Side-chain requirements of an antibody Fv modelled against a MoaD family protein

The target was a MoaD family protein from Candidatus Bathyarchaeota archaeon, possibly a single domain of it: MSVRVRVLLHANFRETVGKREIIEEINSNSTLRDILDKLAQKYGRDFKQIVDPGTGAISLEFLVSINGRIMRDANVKLNNDDVLILSIPVGGG

The starting binder was an antibody Fv, comprising heavy and light variable domains: VH: EVQLVQSGAEVKKPGESLRISCKGSGYDFTNHLISWVRQMPGKGLEWMGRILPYSSGSNYSPSFQGHVTLSADKSISTAYLQWSSLKASDTAIYYCARDSWLQYFYFDSWGQGTLVTVSS VL: DIQMTQSPSSLSASVGDRVTITCRASQSVDDDLNWYQQKPGKAPKLLIYAASRLQSGVPSRFSGRLSGTDFTLTISSLQPEDFATYYCQQDYGRYATFGQGTKVEIK

Predicted starting complex, target first:
């Protein structure tokens, strides 16, 4: 079984991919970490910097949300038709 | 109801520091960006930058990088725009706006503006 | 940087006129373009987002269109309350930018 996730891209992510939205199909029971890793392998650049590979923590330099809720931890399950937003490399306070 | 309430008008001299504020209510303050927009007397709107109160991370227009600092105190739902040394050319009205980013990106709620006058 | 060139800078119109304001992006911004209305002494107000989507509470006489990098705001029948300054604004890339504004005056 697969789940379908809408990925909305803003700022440098959109510039890298060339589209505002992509659709990703992933295995059921996949986590936010799994889709972020897939995107990092597929597109490189800033996508590789979203998640700390050792801790699974989402870098505070990026805005990552699922269905309008900001995510700090990538170890969350994704559901079919979830909307993932990736935006803004923010450069500190 | 979403509201952004800004601090009152300021009259300053060149070289002085200043911090103005924007307090948000009626929504999850930490789940949205705050943008700051300058409007010089008789001129148009200029985007200055945005901050995510959740992390205090910020993104500046190249025209304002190094001239202003954005910050936030999420415990009191307040964003700040700060100058370490004002110039006469900083005379303007400054707006904060809630920067919607969920599905579409736009400034859907605006503060009333803060007039800053810098004169010698 | 993405520049938004807005035209005209001002126009005079009568109540009932059809008014068209144009905004051109220096590169593709997809449909990530918004239109704002600002009346004297007031904060801007969102009219249209995503090039053509009407914000809640905005009268249907306002409409937006896009063709490539050209965006238009149309007021189909100008009303007395529509005399204001209008701004386009893109939010495609890392930085937002506004057009220079179009002042719509009574005449």
């Amino acid at each position: 079984m697969s789940v379908r996730v809408r990925v909305l891209l803003h700022a440098n992510f959109r510039e890298t991919v060339g589209k505002r939205e992509i659709i990703e199909e992933i295995n059921s029971n996949s986590t936010l970490r799994d889709i972020l890793d897939k995107l990092a392998q597929k597109y490189g650049r800033d996508f590789k910097q979203i998640v700390d590979p050792g801790t699974g923590a989402i870098s505070l330099e990026f805005l990552v949300s699922i269905n309008g809720r900001i995510m700090r931890d990538a170890n969350v399950k994704l559901n079919n038709d979830d909307v993932l937003i990736l935006s803004i490399p923010v450069g500190g306070g | 109801e979403v509201q952004l309430v800004q601090s009152g008008a300021e009259v300053k001299k060149p070289g002085e520091s200043l911090r103005i504020s924007c307090k948000g209510s009626g929504y999850d303050f930490t789940n949205h960006l705050i943008s700051w927009v300058r409007q010089m007397p008789g001129k148009g709107l200029e985007w200055m930058g945005r901050i995510l109160p959740y992390s205090s991370g910020s993104n500046y227009s190249p025209s304002f990088q190094g001239h202003v600092t954005l910050s936030a105190d999420k415990s009191i739902s307040t964003a700040y725009l700060q100058w370490s040394s004002l110039k006469a050319s900083d005379t303007a009205i400054y707006y904060c706006a809630r920067d919607s980013w969920l599905q579409y990106f736009y400034f859907d709620s605006w503060g009333q503006g803060t007039l800053v006058t810098v004169s010698s | 940087d993405i520049q938004m060139t807005q035209s005209p800078s001002s126009l005079s119109a009568s109540v009932g006129d059809r008014v068209t304001i144009t905004c051109r992006a220096s590169q593709s911004v997809d449909d990530d373009l918004n239109w704002y209305q600002q009346k004297p002494g007031k904060a801007p107000k969102l009219l249209i987002y995503a090039a053509s989507r009407l914000q809640s509470g905005v009268p249907s006489r306002f409409s937006g269109r896009l063709s490539g990098t050209d965006f238009t705001l149309t007021i189909s029948s100008l009303q007395p309350e529509d005399f204001a300054t209008y701004y386009c604004q893109q939010d495609y890339g890392r930085y937002a930018t506004f057009g220079q504004g179009t002042k719509v005056e009574i005449k």

Binder residues carry the prefix H: or L: for the heavy or light chain, target residues carry none, and numbering is sequential along each chain. The site spanned strands bearing Leu8, His10, Leu63, Ser65 and Ile85, the Gly68–Arg72 loop, the basic residues Arg14 and Arg20, and the Ile88–Gly93 tail. All complexes were computed, and all binding outcomes were predicted from them rather than measured. Each candidate was built on, and compared with, the best design so far, termed the working design.

1. The first candidate had tyrosine in place of H:Trp101, a CDR-H3 residue that packed against Leu63, Ser65, Ile70 and Ile85. With this edit, binding was predicted to improve, and it was carried forward. Tyrosine still lay against Leu63 and Ile70 and added a hydrogen bond to the Gly68 backbone, probably suiting a hydrophobic patch with a polar rim.

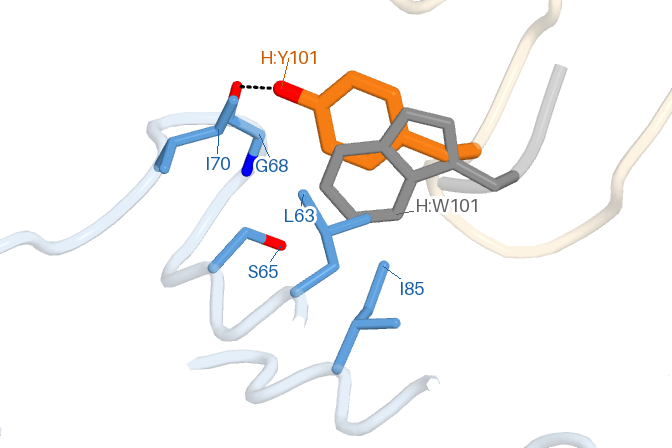
Tyrosine in place of H:Trp101 near Leu63, Gly68 and Ile70, with the old side chain gray, the new one orange and target residues blue. Each close-up shows one of several predicted models, with close polar atoms joined by dashes; some don't hold up in repeat predictions, and the text doesn't count them.

2. Tyrosine was introduced in place of H:Leu52, which touched Ile70 from CDR-H2. The edit was expected to lower affinity and was discarded. The ring reached Leu63, Ile70 and Arg72, but H:Tyr54 lost Ile70 and H:Tyr101 lost its hydrogen bond, suggesting that the added bulk displaced its neighbours.

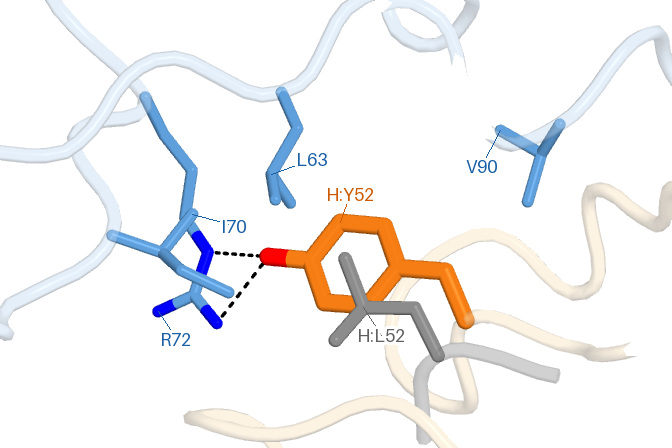
Tyrosine in place of H:Leu52, with Leu63, Ile70 and Arg72.

3. Leucine in place of H:Phe105, which lay against His10 and Pro89 in CDR-H3, probably made little difference to binding, and the working design stood. Leucine retained His10 but not Pro89, so an aromatic ring appeared dispensable here.

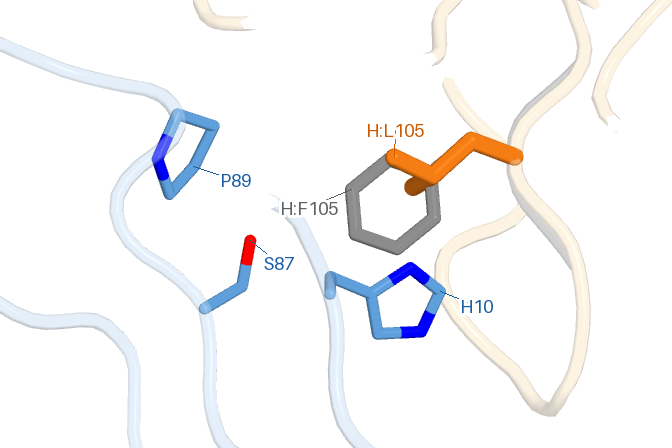
Leucine in place of H:Phe105, with His10, Ser87 and Pro89.

4. This candidate combined tyrosine in place of H:Arg50, leucine in place of H:Ser58 and tryptophan in place of H:Tyr104. The old residues contacted Pro89, the Gly91 backbone and Arg20, respectively. It was likely a far poorer binder than the working design and was rejected. No reliable binding orientation emerged, so contacts could not explain the loss.

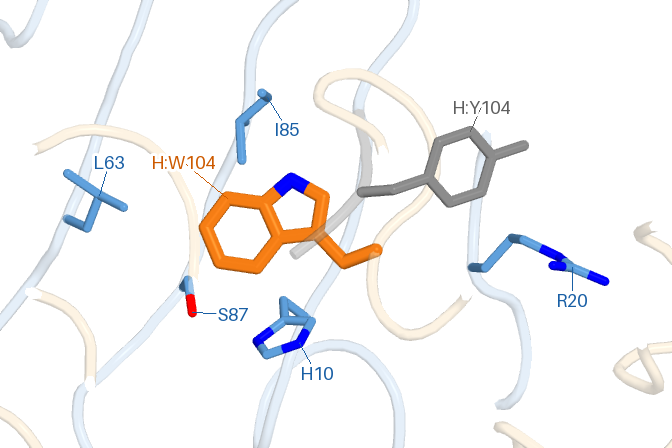
Tryptophan in place of H:Tyr104, with His10, Arg20 and Leu63.

5. Phenylalanine in place of H:Tyr54, which packed on Ile70 and Arg72, was paired with glutamate in place of H:Gln103, which touched Leu8. With both present, binding was predicted to improve, and this became the working design. Both positions kept their partners, while L:Arg94 gained a hydrogen bond to the Gly91 backbone. The tyrosine hydroxyl seemed unnecessary and an acid may have suited the arginine-rich surface, but neither edit was tested alone.

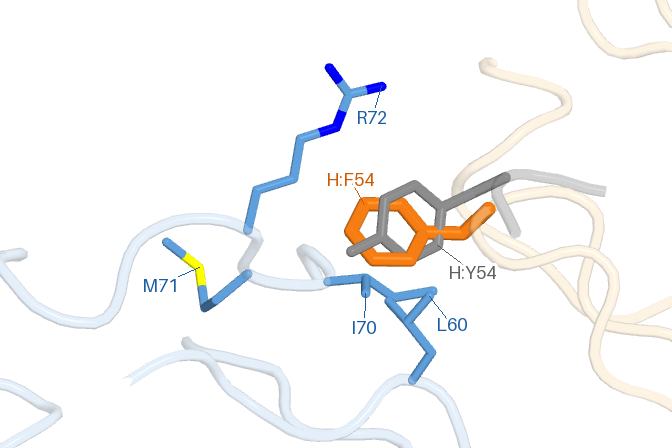
Phenylalanine in place of H:Tyr54, with Ile70, Met71 and Arg72.

6. Tyrosine in place of H:Arg50 was combined with glutamine in place of L:Arg94, in CDR-L3. The arginines had held the tail at Pro89 and Gly91, respectively. The pair was expected to lower affinity sharply and was dropped. Both new residues only grazed the tail, and the H:Tyr101 hydrogen bond disappeared, suggesting a loosening that spread across the interface.

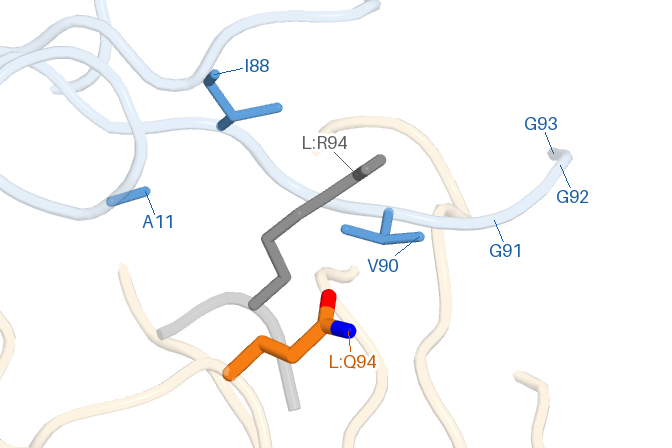
Glutamine in place of L:Arg94, with Ile88, Val90 and Gly91.

7. Leucine in place of L:Arg94, the residue bonded to Gly91, probably left binding about the same and was not adopted. Leucine merely brushed Ile88. The hydrogen bond therefore seemed expendable, which cast suspicion on H:Tyr50 in the preceding candidate without proving it responsible.

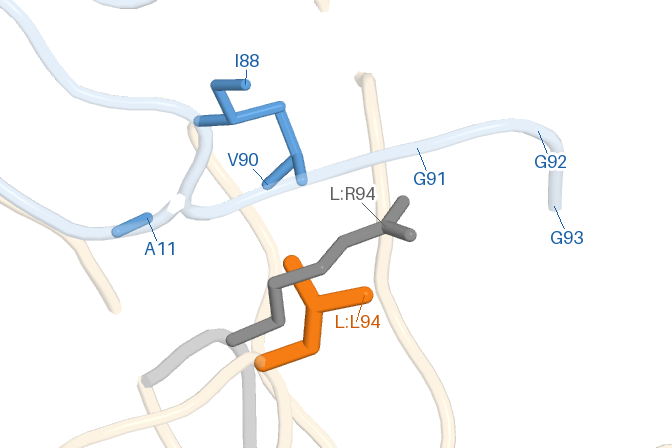
Leucine in place of L:Arg94, with Ile88, Val90 and Gly91.

8. Tryptophan in place of H:Phe54, which rested on Ile70 and Arg72, accompanied aspartate in place of H:Ser58, whose backbone bonded to that of Gly91. The candidate was likely a poorer binder and was set aside. Both positions preserved their interactions, so the contacts offered no explanation.

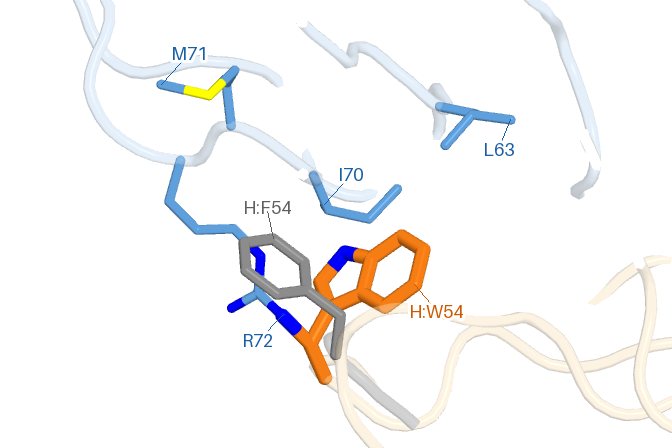
Tryptophan in place of H:Phe54, with Leu63, Ile70 and Arg72.

9. The edits were phenylalanine in place of H:Asn59, arginine in place of H:Tyr101 and serine in place of L:Arg94. The old residues engaged Val90, the patch around Leu63 and Ile70, and Gly91, respectively. Binding was predicted to weaken, and none was kept. Phenylalanine retained Val90, serine made only glancing contact, and arginine held only Leu63. Exchanging a ring for a charged chain on this largely hydrophobic patch was a plausible cause.

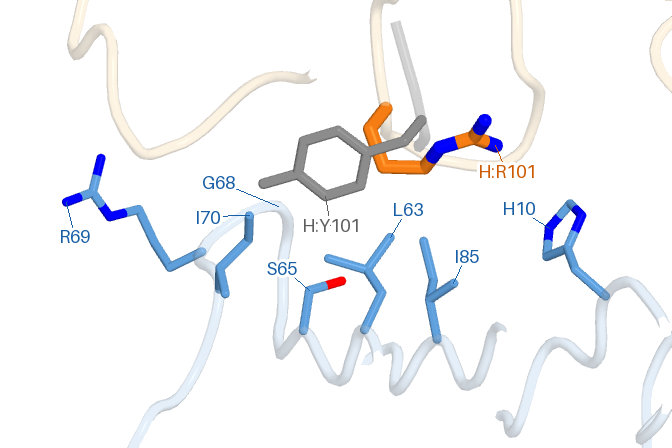
Arginine in place of H:Tyr101, with Leu63, Gly68, Ile70 and Ile85.

10. This candidate carried lysine in place of H:Ser55, tyrosine in place of H:Phe105 and tyrosine in place of L:Asp32. The serine had contacted Leu60, the phenylalanine His10, and the CDR-L1 aspartate both Arg14 and Arg20. The set was expected to lower affinity and was rejected. Lysine kept Leu60 and H:Tyr105 added a hydrogen bond to Ser87, but L:Tyr32 could not reproduce the aspartate's salt bridges, whose loss probably outweighed the gains.

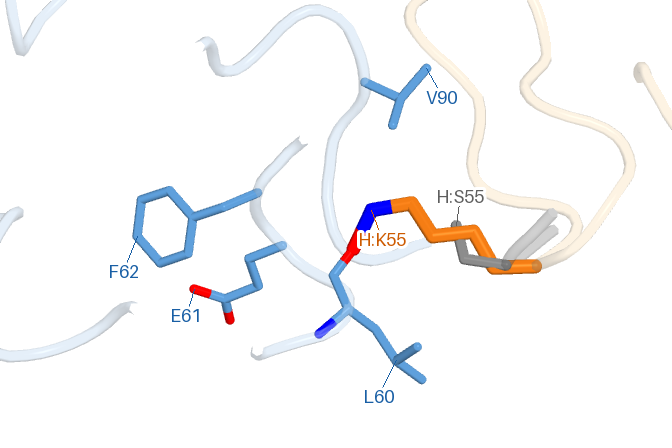
Lysine in place of H:Ser55, with Leu60, Glu61 and Val90.

11. Isoleucine in place of H:Leu33, which touched Pro89, was joined by arginine in place of H:Phe54, which covered Ile70 and Arg72. Together they probably impaired binding severely, and both were discarded. The complex could not be modelled with confidence. Repulsion from Arg72 was conceivable, as was a poor fit of the β-branched isoleucine.

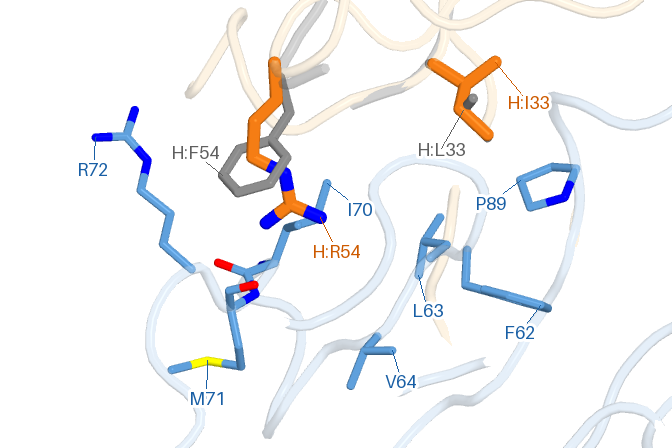
Arginine in place of H:Phe54 and isoleucine in place of H:Leu33, laid onto the earlier design's pose, with Ile70, Arg72 and Pro89.

12. Valine in place of H:Phe54, serine in place of H:Gly57 and arginine in place of H:Glu103 were introduced together. The old residues had packed on Ile70 and Arg72, skimmed Val90 and touched Leu8, respectively. This was likely a poorer binder, and the working design remained. Serine bonded to the Leu60 backbone, but valine scarcely reached the ring's former partners, and arginine approached Arg6 while pairing with Glu21. Lost packing and charge repulsion may both have contributed.

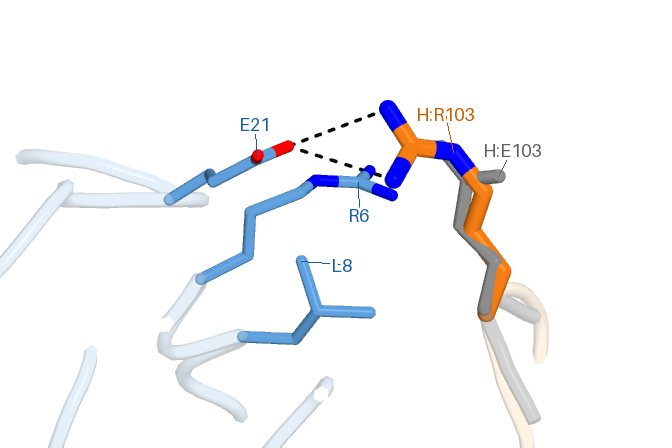
Arginine in place of H:Glu103, with Arg6, Leu8 and Glu21.

13. Leucine was introduced in place of H:Gly57, a CDR-H2 residue in faint contact with Val90. Binding was predicted to weaken, and the edit was not retained. Leucine met Glu61 while H:Leu33 lost Pro89, perhaps an unfavourable exchange of nonpolar packing in this setting.

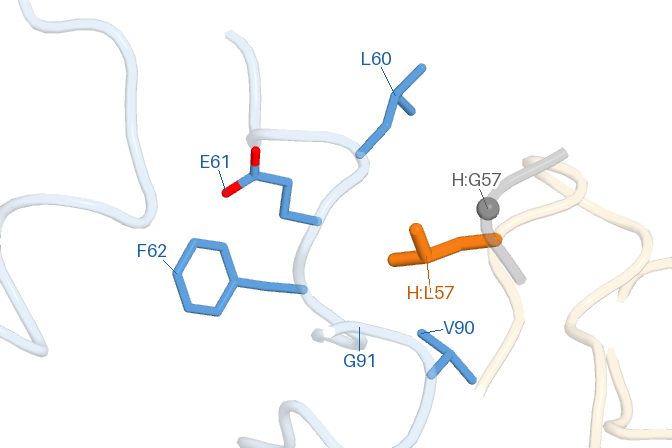
Leucine in place of H:Gly57, with Leu60, Glu61 and Val90.

14. The edits were tryptophan in place of H:Arg50, methionine in place of H:Leu52 and valine in place of H:Tyr101. The old residues contacted Pro89, Ile70 with Val90, and the Leu63 patch with Gly68, respectively. The combination was expected to lower affinity and was dropped. Tryptophan kept Pro89, but methionine and valine hardly engaged the target. Valine was presumably too short to cover the patch, and it lacked the hydroxyl needed for Gly68.

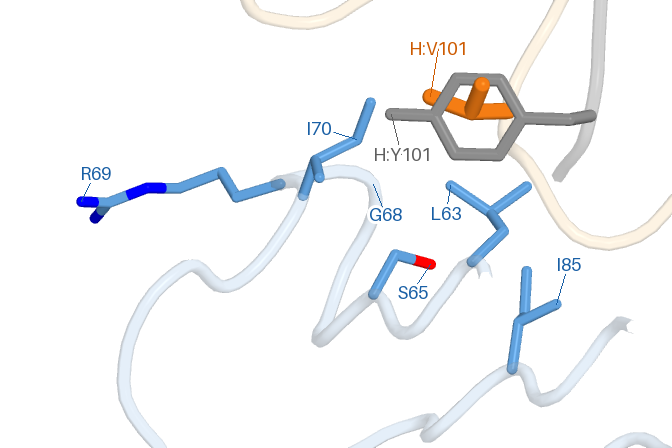
Valine in place of H:Tyr101, with Leu63, Gly68, Ile70 and Ile85.

15. Serine in place of H:Asn31, a CDR-H1 residue that hydrogen-bonded to the Gly68 and Ile70 backbone and packed on Arg69, probably impaired binding and was rejected. Serine only grazed Ile70, and the salt bridge from H:Asp28 to Arg69 was lost. The longer amide was apparently needed to secure this loop.

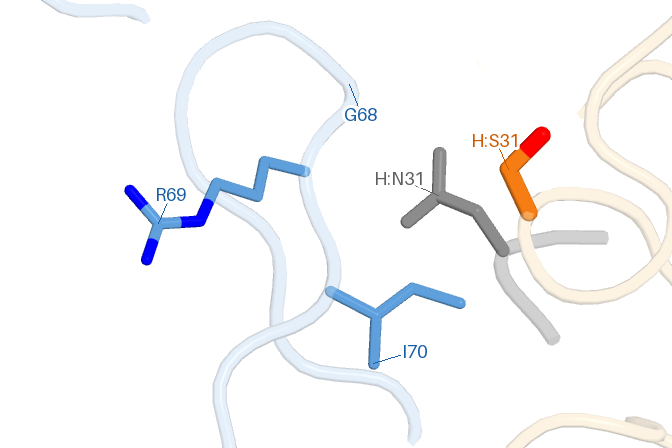
Serine in place of H:Asn31, with Gly68, Arg69 and Ile70.

16. This candidate combined leucine in place of H:Gly57, arginine in place of H:Tyr106 and leucine in place of L:Arg94. The glycine had skimmed Val90, the tyrosine had no persistent target contact, and the arginine had bonded to Gly91. It was likely a better binder and became the working design. H:Leu57 now packed on Leu60, Glu61 and Val90, L:Leu94 met Gly92, and L:Tyr92 bonded to Glu15, while H:Arg106 made no lasting contact. Neither leucine had helped alone, so they may have cooperated around the tail, or H:Arg106 may have acted indirectly.

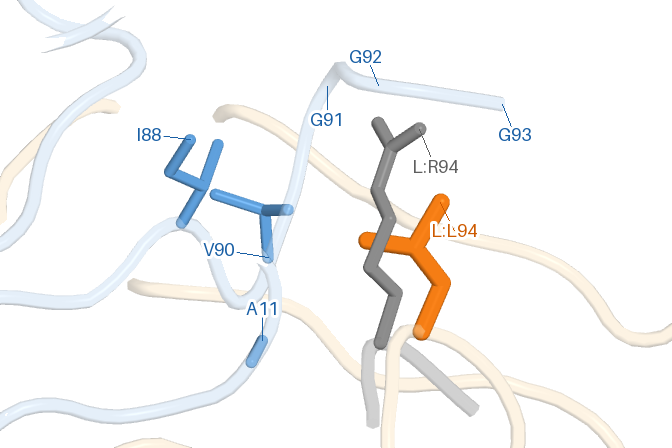
Leucine in place of L:Arg94, with Val90, Gly91 and Gly92.

Candidate 16 was the best design overall and was predicted to bind far better than the start, although its modelled interface was only moderately confident. It carried H:Phe54, H:Leu57, H:Tyr101, H:Glu103, H:Arg106 and L:Leu94: VH: EVQLVQSGAEVKKPGESLRISCKGSGYDFTNHLISWVRQMPGKGLEWMGRILPFSSLSNYSPSFQGHVTLSADKSISTAYLQWSSLKASDTAIYYCARDSYLEYFRFDSWGQGTLVTVSS VL: DIQMTQSPSSLSASVGDRVTITCRASQSVDDDLNWYQQKPGKAPKLLIYAASRLQSGVPSRFSGRLSGTDFTLTISSLQPEDFATYYCQQDYGLYATFGQGTKVEIK

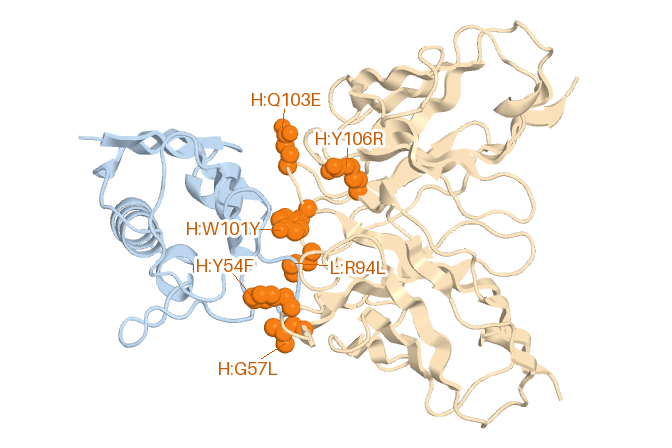
The final complex, with the target pale blue, the binder pale orange and side chains differing from the start as orange spheres.

The predictions favoured tyrosine at H:101, covering Leu63, Ile70 and Ile85 while bonding to Gly68, and asparagine at H:31 to hold the backbone of the same loop. They also favoured leucine at H:52 and, on evidence from combined edits, phenylalanine at H:54 against Ile70 and Arg72, glutamate at H:103, and arginine at H:50 beside Pro89. Aspartates at L:30 to L:32 complemented Arg14 and Arg20, and H:105 accepted either phenylalanine or leucine against His10. Leucines at H:57 and L:94 were favoured along the tail only in combination with each other and H:Arg106.

The changes to avoid were tyrosine at H:52 and serine at H:31. Less certainly, because they were tested only alongside other edits, the predictions also argued against aromatic residues at H:50, arginine or valine at H:54 or H:101, positive charge near Arg6, and removal of the acid at L:32.